Client: My target is a DUF2384 domain-containing protein from Geoalkalibacter subterraneus: MSVAEIIDYPQSLSDWVTTARSGIPRRVLDELAGLLGVKVADLAPQLHVSARTLNRYGADKLLPADLSERILIILRTYERAREVFGDPVKASAWLKRPNRVLGGQTPLDLLDTIFGTEQIMNLLGRIEHGVYS

My starting nanobody is: QVKLQESGGGLVQPGGSLRLSCASSVPVSKFARIGWYRQAPGKQRELVAGIYKPGMISYADSVKGRFTISRDDAKNTVFLQMNSLTTEDTAVYYCNALIRIGSEDYDYWGQGTQVTVSS

Predicted complex (target, then binder):
């Protein structure tokens, strides 16, 4: 399953900015959790909200802009991994697997900050282009 | 000022069809959400169908498979095609648009158009 089946996938950074500011319905989070093979509650740390807060949003509720942006960051990272690995199963597995390069943390663990996210995006770029140290 | 004008309501027999239109004074692309609510006599207003800016469409369970929401960006218009109507669909239908500016949400409502389904 690809992200394009969930949202009109933004084609530029400008489009990502517009999408984040406009917000997304809660249902996008439920579908993202499905793509990753995790529970919605497992994503609460990366979203900087409690699982209880997430449960109060109905599926069609338009989420606050900051929560929407956090969800979109994870969604964009998943789609990037899917592109790099060519396989949604490999992408979700890679995001959940402890990684020695990351000090034993999973890539998903690092998506709780913009710096961790940048680290994961850089790592995916290196994997894609075959750059080794 | 955002202005929304509904049209296309009327009287129809059960099993019939109607197509509602909502003309917007601003580009539909400006809205974080635009769609249709309805309010039957003595009941609360409920969401019927909505289009969210990422392209996601949502329908109330009671209308799935019978109603289709669409938009024409060139005409700044949103449509609701209503097929297989039943008496339970009788209501005033309102166009609603939501604009998000910063952290604040602003709702805009049309005046409503009456849909009556009677045998």
């Amino acid at each position: 399953m690809s992200v394009a089946e969930i949202i009109d996938y933004p084609q530029s950074l400008s489009d990502w900015v517009t999408t984040a500011r406009s917000g997304i319905p809660r249902r996008v989070l439920d579908e993202l959790a499905g793509l990753l093979g995790v529970k919605v509650a497992d994503l609460a740390p990366q979203l900087h909200v409690s699982a209880r807060t997430l449960n109060r949003y109905g599926a069609d509720k338009l989420l606050p802009a900051d929560l929407s942006e956090r969800i979109l960051i994870i969604l964009r990272t998943y789609e990037r991994a899917r592109e790099v690995f060519g396989d949604p199963v490999k992408a979700s597995a890679w995001l959940k697997r402890p990684n020695r390069v990351l000090g034993g943390q999973t890539p998903l663990d690092l998506l709780d900050t913009i710096f961790g996210t940048e680290q994961i995006m850089n790592l995916l770029g290196r994997i894609e282009h075959g750059v080794y140290s | 000022q955002v202005k929304l004008q509904e049209s296309g309501g009327g009287l129809v027999q059960p099993g019939g069809s109607l197509r509602l239109s909502c003309a917007s004074s601003v580009p539909v692309s400006k809205f974080a959400r635009i769609g249709w609510y309805r309010q039957a006599p003595g009941k609360q207003r409920e969401l019927v169908a909505g289009i969210y800016k990422p392209g996601m469409i949502s329908y109330a369970d009671s209308v799935k498979g019978r109603f289709t929401i669409s938009r024409d960006d060139a005409k700044n218009t949103v449509f609701l095609q209503m097929n297989s109507l039943t008496t339970e669909d009788t209501a005033v239908y309102y166009c609603n648009a939501l604009i998000r500016i910063g952290s604040e949400d602003y709702d805009y409502w049309g005046q409503g158009t009456q849909v009556t389904v009677s045998s």

Where do they meet?

Consultant: All structures and binding effects here are computed, not measured. Numbering runs sequentially along each chain, without an antibody scheme. The target offers a hydrophobic patch around I7, I24 and P25, with D8, S22, R27 and the D60 to L63 loop nearby. The binder's CDR2 covers most of this site, helped by CDR1, CDR3 and the framework.

Client: Binder Y52 touches target P25 and L62 and hydrogen-bonds to D60's backbone. K53 meets target T18 and bonds to S22, while G55 grazes target D8. Does Y52→L + K53→S + G55→N compromise recognition?

Consultant: Yes, predicted recognition is compromised. No reliable pose emerges, but shortening 52 and 53 may sacrifice their hydrogen bonds.

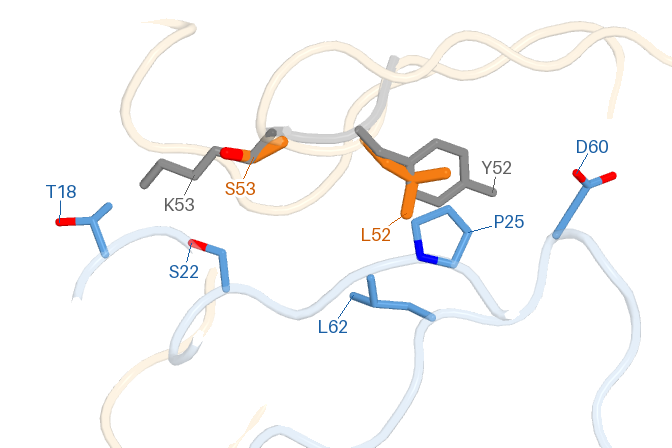
Y52→L + K53→S overlaid on the earlier pose, with old side chains gray, new ones orange, and target S22, P25, D60 and L62 blue. Dashes in these pictures mark polar contacts in a single prediction; the text goes by what most predictions agree on, which may be fewer bonds.

Client: Binder P54 rests on target I7, T19 and I24, pairing backbones with D8; L98 touches target L62. Should I expect Y52→S + P54→F + L98→R to boost binding?

Consultant: No, expect a decline. The placement is uncertain; losing tyrosine's packing or crowding the patch with phenylalanine could be responsible.

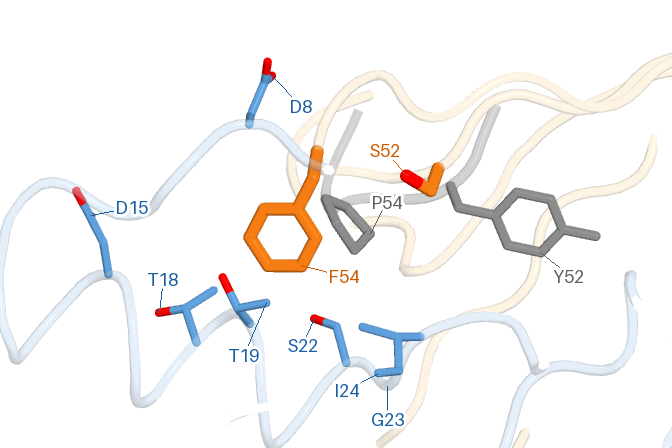
P54→F + Y52→S overlaid on the earlier pose near target D8, T19 and I24.

Client: Binder A32 touches target S22. Real talk, is A32→P + L98→K bad news for binding?

Consultant: Yes, predicted binding suffers. Without a dependable pose, I can only suggest that proline strains CDR1 or that lysine's charge suits target L62 poorly.

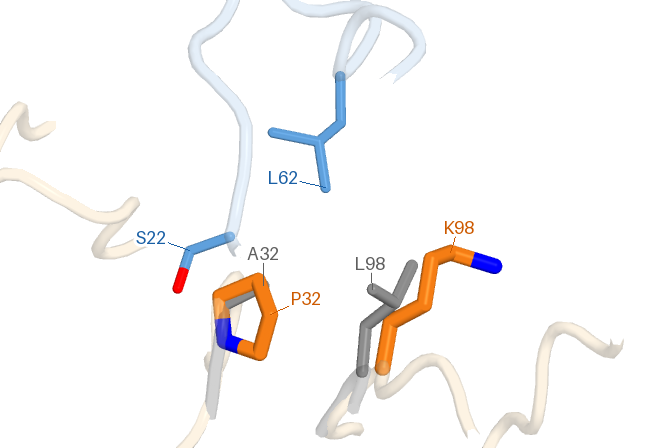
A32→P + L98→K overlaid on the earlier pose beside target S22 and L62.

Client: Binder M56 lies against target P25, R27 and V28, and I57 brushes target R27. R100 touches target S22 and L62 and bonds to L63's backbone. Is M56→K + I57→W + R100→T expected to enhance or reduce affinity?

Consultant: It is expected to reduce it. The new contacts are unresolved, though threonine is probably too short to replace arginine's hydrogen bond.

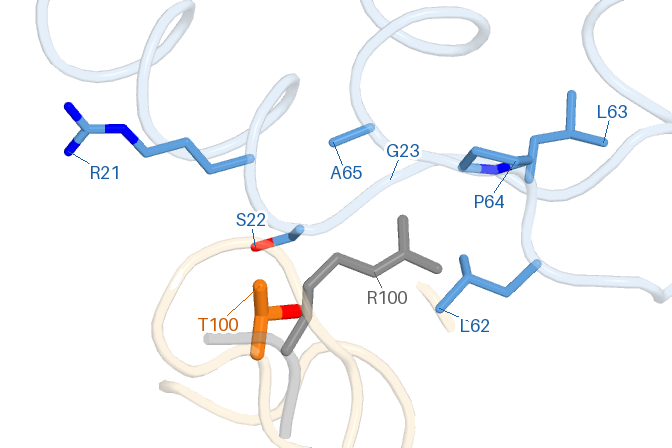
R100→T overlaid on the earlier pose near target S22, L62 and L63.

Client: If A32→N + M56→I, at those same contacts, were the only difference from the working design, would binding remain the same?

Consultant: Yes, about the same in the prediction, so the start remains the working design. Isoleucine may preserve methionine's hydrophobic role, though the pose is doubtful.

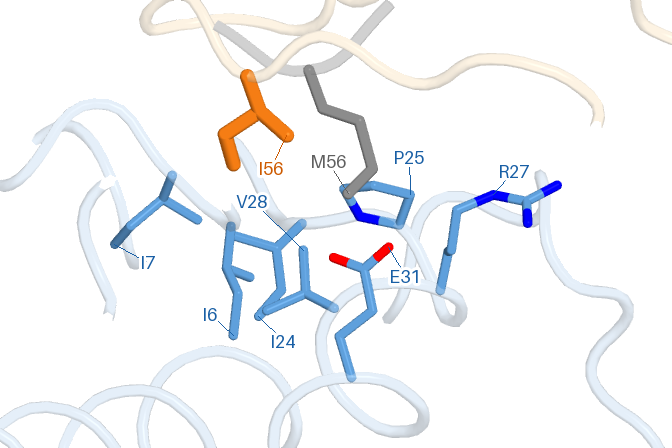
M56→I near target P25, R27 and V28.

Client: Binder S58 hydrogen-bonds to target R27 and D60. Does P54→L + G55→R + S58→N compromise recognition?

Consultant: Yes, modelled recognition weakens. No clear pose explains it, but replacing both proline and glycine could reshape the turn facing target D8.

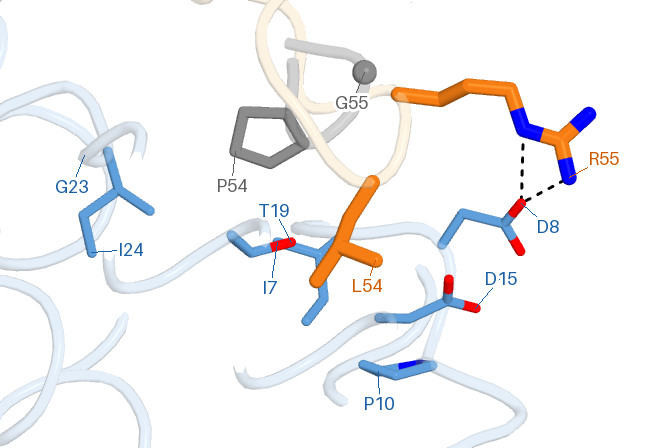
P54→L + G55→R near target I7, D8 and I24.

Client: Binder Y52 and L98 both touch target L62. Should I expect Y52→S + L98→F to boost binding?

Consultant: No, expect a decline. The geometry is unsettled, but a ring at 98 apparently fails to compensate for the one lost at 52.

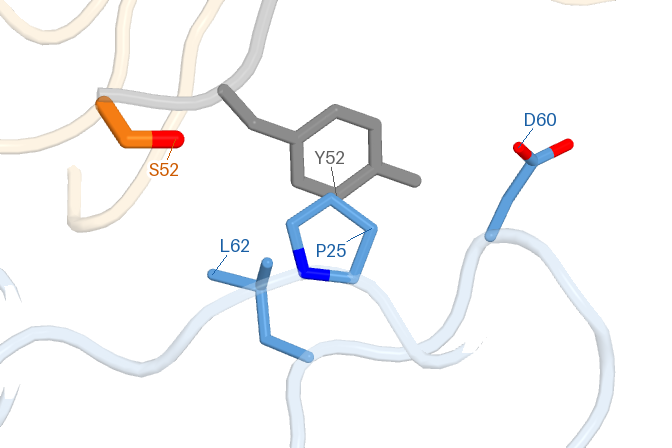
Y52→S near target P25, D60 and L62.

Client: Binder G55 skims target D8, and E104 has no steady partner. Is G55→R + E104→P bad news?

Consultant: Yes, predicted binding suffers, despite the prospect of pairing opposite charges. With no trustworthy pose, altered loop shape is only a guess.

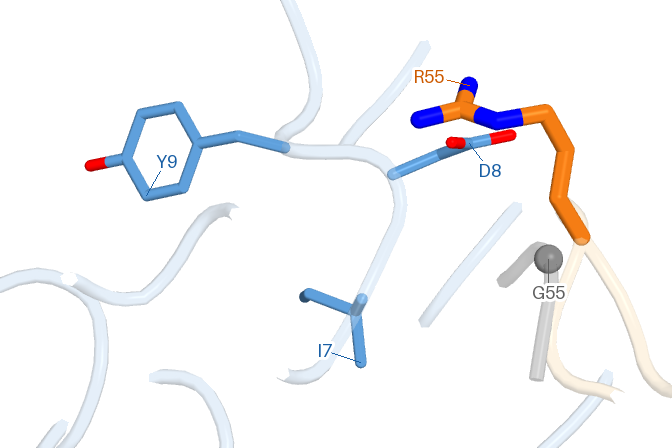
G55→R overlaid on the earlier pose beside target I7, D8 and Y9.

Client: Binder P54 occupies the hydrophobic patch, while I57 hardly reaches target R27. Is P54→T + I57→T expected to enhance or reduce affinity?

Consultant: It is expected to enhance it, and this variant becomes the working design. T54 keeps target I7, I24 and the D8 backbone bond. T57's backbone bonds to target R27, which S58 releases, and binder R71 gains a salt bridge with target D8. A small resettling of the loop may explain the gain.

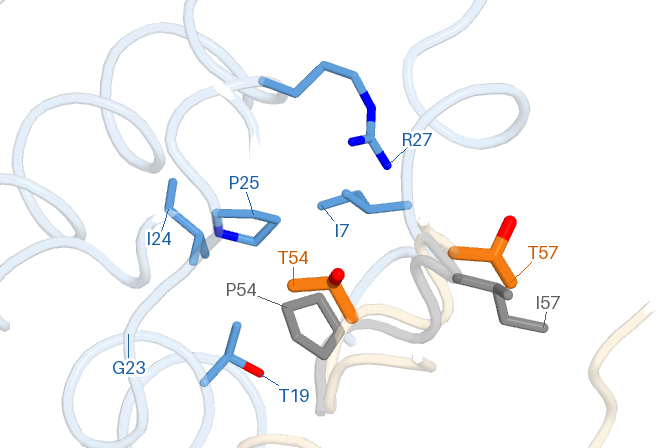
P54→T + I57→T near target I7, I24 and R27.

Client: With those contacts in place, if Y52→N + T54→W + T57→D were the only difference, would binding remain the same?

Consultant: No, it is predicted to decrease. The arrangement is unclear; tryptophan may be too bulky, and asparagine lacks tyrosine's broad packing surface.

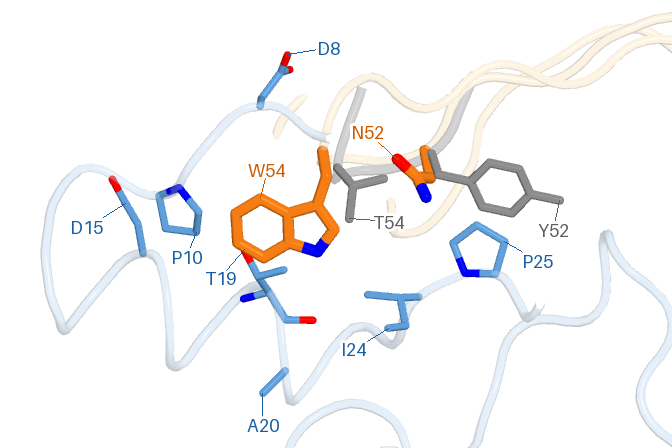
T54→W + Y52→N overlaid on the earlier pose near target D8, I24 and P25.

Client: Binder T54 touches target I7 and I24, while I101 has no lasting contact. Does T54→I + I101→D compromise recognition?

Consultant: No, predicted recognition improves greatly, and both mutations carry forward. I54 keeps threonine's contacts and takes over target P25 from binder M56, while R100 regains packing against target S22. Isoleucine branches like threonine but is wholly hydrophobic, which probably suits the patch. Binder D101 makes no steady contact, though it could contribute indirectly.

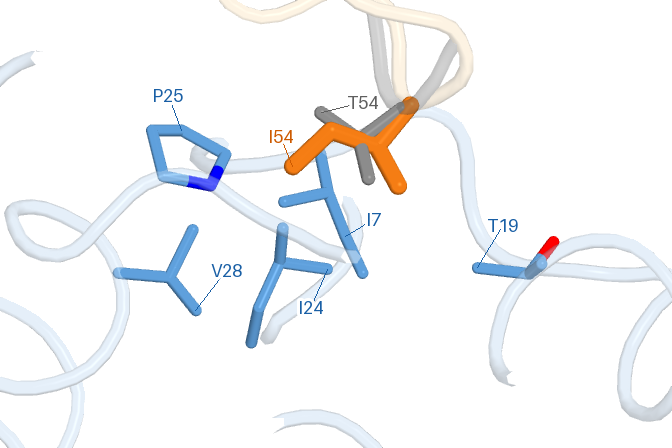
T54→I near target I7, I24 and P25.

Client: Binder I54 now fills that patch, with G55 beside target D8. Should I expect I54→L + G55→D to boost binding?

Consultant: No, expect a steep decline. L54 keeps the backbone bond but shifts to target P10 and T19. D55 sits close to target D8, and binder R71 loses its salt bridge. Charge repulsion and displaced packing probably both matter.

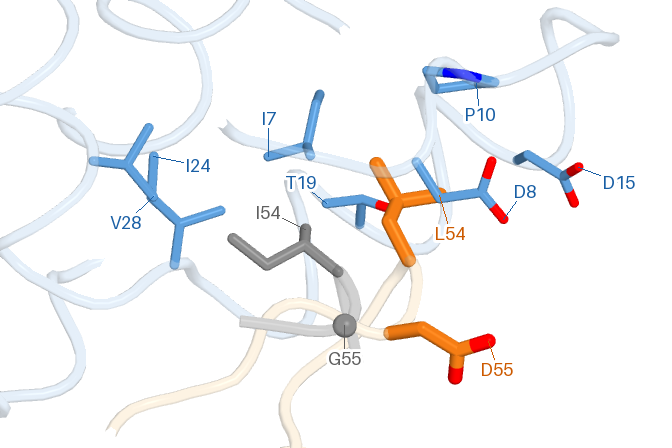
I54→L + G55→D near target D8, P10 and T19.

Client: Binder Y52 still bonds to target D60, and G55 makes little contact. Real talk, is Y52→F + G55→I bad news?

Consultant: Yes, modelled binding suffers badly. F52 retains the packing but, lacking a hydroxyl, loses the bond. I55 takes over target I7, I24 and the D8 backbone, while I54 moves to target D15. The loop seems to slip by one residue.

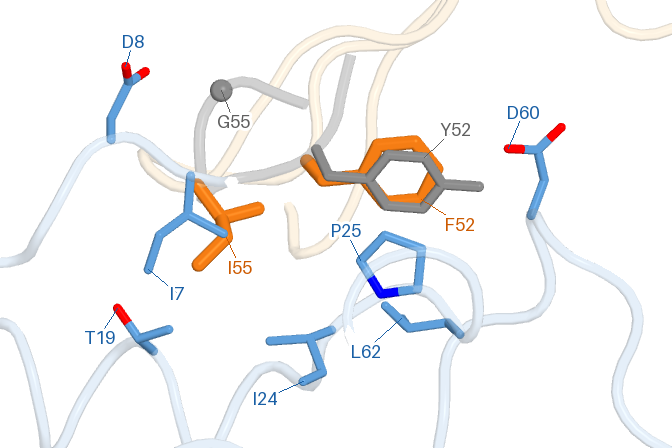
Y52→F + G55→I near target I7, D8, P25 and D60.

Client: Binder K30 and I99 lack steady contacts, and R33 grazes target D60. Is K30→P + R33→L + I99→L expected to enhance or reduce affinity?

Consultant: It is expected to enhance it, so all three join the working design. P30 just brushes target S22, and L33 and L99 have no stable partners. S58 gains packing on target D60, while K53 loses it on target S22 and M56 on target R27. These contacts don't explain the improvement.

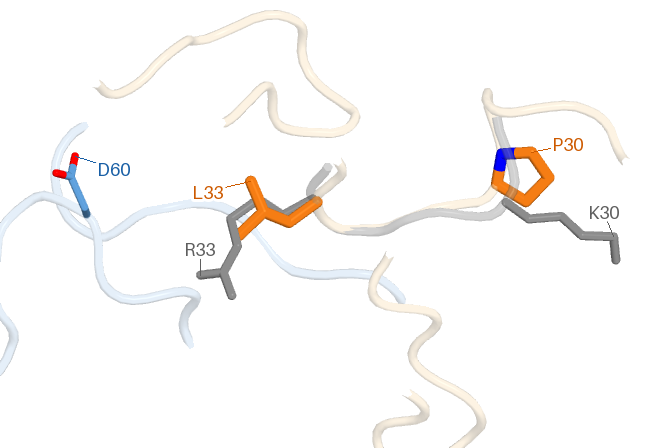
K30→P + R33→L with target D60.

Client: Binder K53 now touches target T18 and T19, I54 the hydrophobic patch, and S58 target D60. If K53→R + I54→G + S58→I were the only difference, would binding remain the same?

Consultant: No, it is predicted to fall sharply. No convincing pose results, but glycine would presumably leave the patch uncovered.

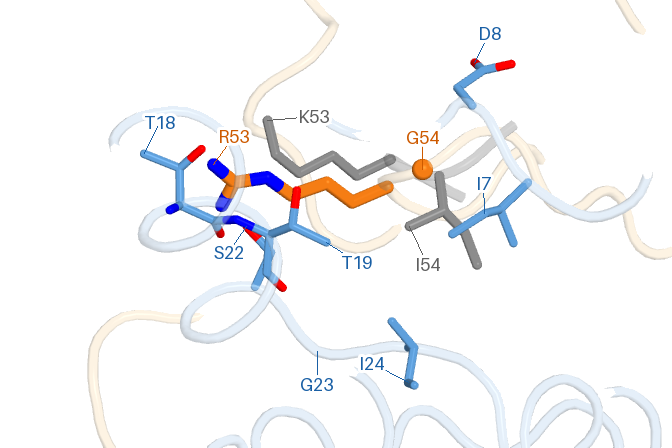
I54→G + K53→R overlaid on the earlier pose near target I7, T19 and I24.

Client: Binder A32 touches target S22, and R100 bonds to the backbones of target S22 and L63. Does A32→G + R100→Y compromise recognition?

Consultant: Yes, severely, by prediction. The pose is undetermined, though tyrosine probably cannot reproduce arginine's spread of hydrogen-bond donors.

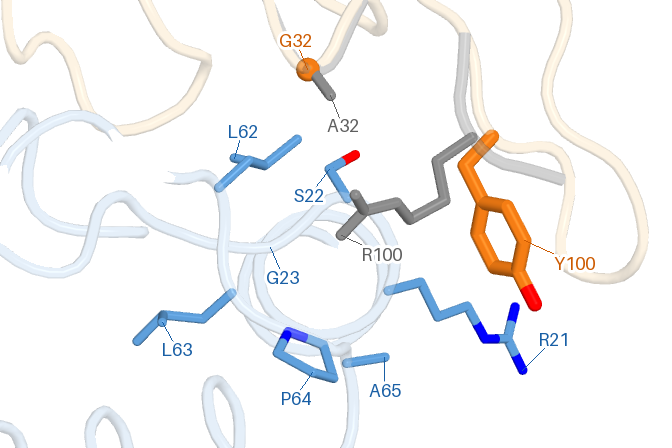
R100→Y + A32→G overlaid on the earlier pose near target S22, L62 and L63.

Client: Binder M56 now rests on target V28. Should I expect M56→A + R100→H to boost binding?

Consultant: No, expect a large decline. The contacts cannot be placed reliably, but both shorter side chains may fall short of their partners.

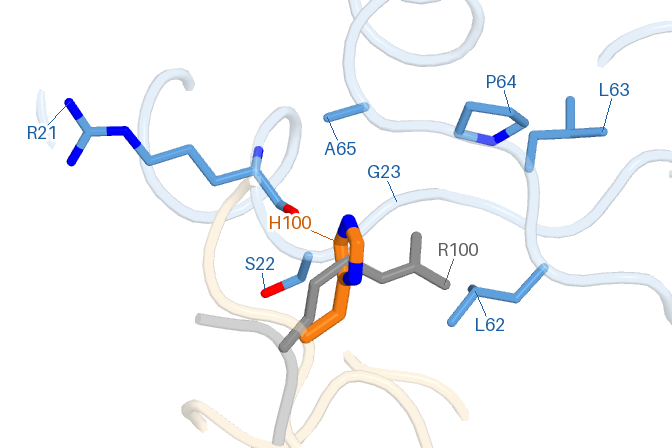
R100→H overlaid on the earlier pose near target S22, L62 and L63.

Client: Which design comes out best?

Consultant: The one carrying K30→P + R33→L + P54→I + I57→T + I99→L + I101→D. It is predicted to bind far better than the start, with moderate confidence in its interface: QVKLQESGGGLVQPGGSLRLSCASSVPVSPFALIGWYRQAPGKQRELVAGIYKIGMTSYADSVKGRFTISRDDAKNTVFLQMNSLTTEDTAVYYCNALLRDGSEDYDYWGQGTQVTVSS

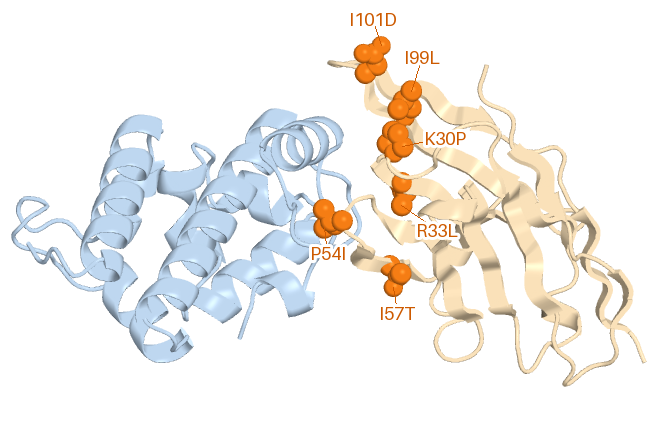
The final complex, with the target pale blue, the binder pale orange and mutated side chains as orange spheres.

Client: What does this target want from a binder?

Consultant: Every variant combines mutations, so individual roles are inferences. The predictions favor isoleucine at binder 54, covering target I7, I24 and P25 while pairing backbones with D8. They favor tyrosine at 52 and arginine at 100, each combining packing with hydrogen bonding to the target's backbone. Binder R71 supplies a positive charge for target D8, T57's backbone holds target R27, and a hydrophobic residue at 56 meets target V28. Binder A32, K53 and S58 add supporting contacts.

The predictions also favor keeping glycine at 55. They argue against an acid or a competing hydrophobe there, against leucine, aromatics or glycine at 54, and against giving up Y52 or R100.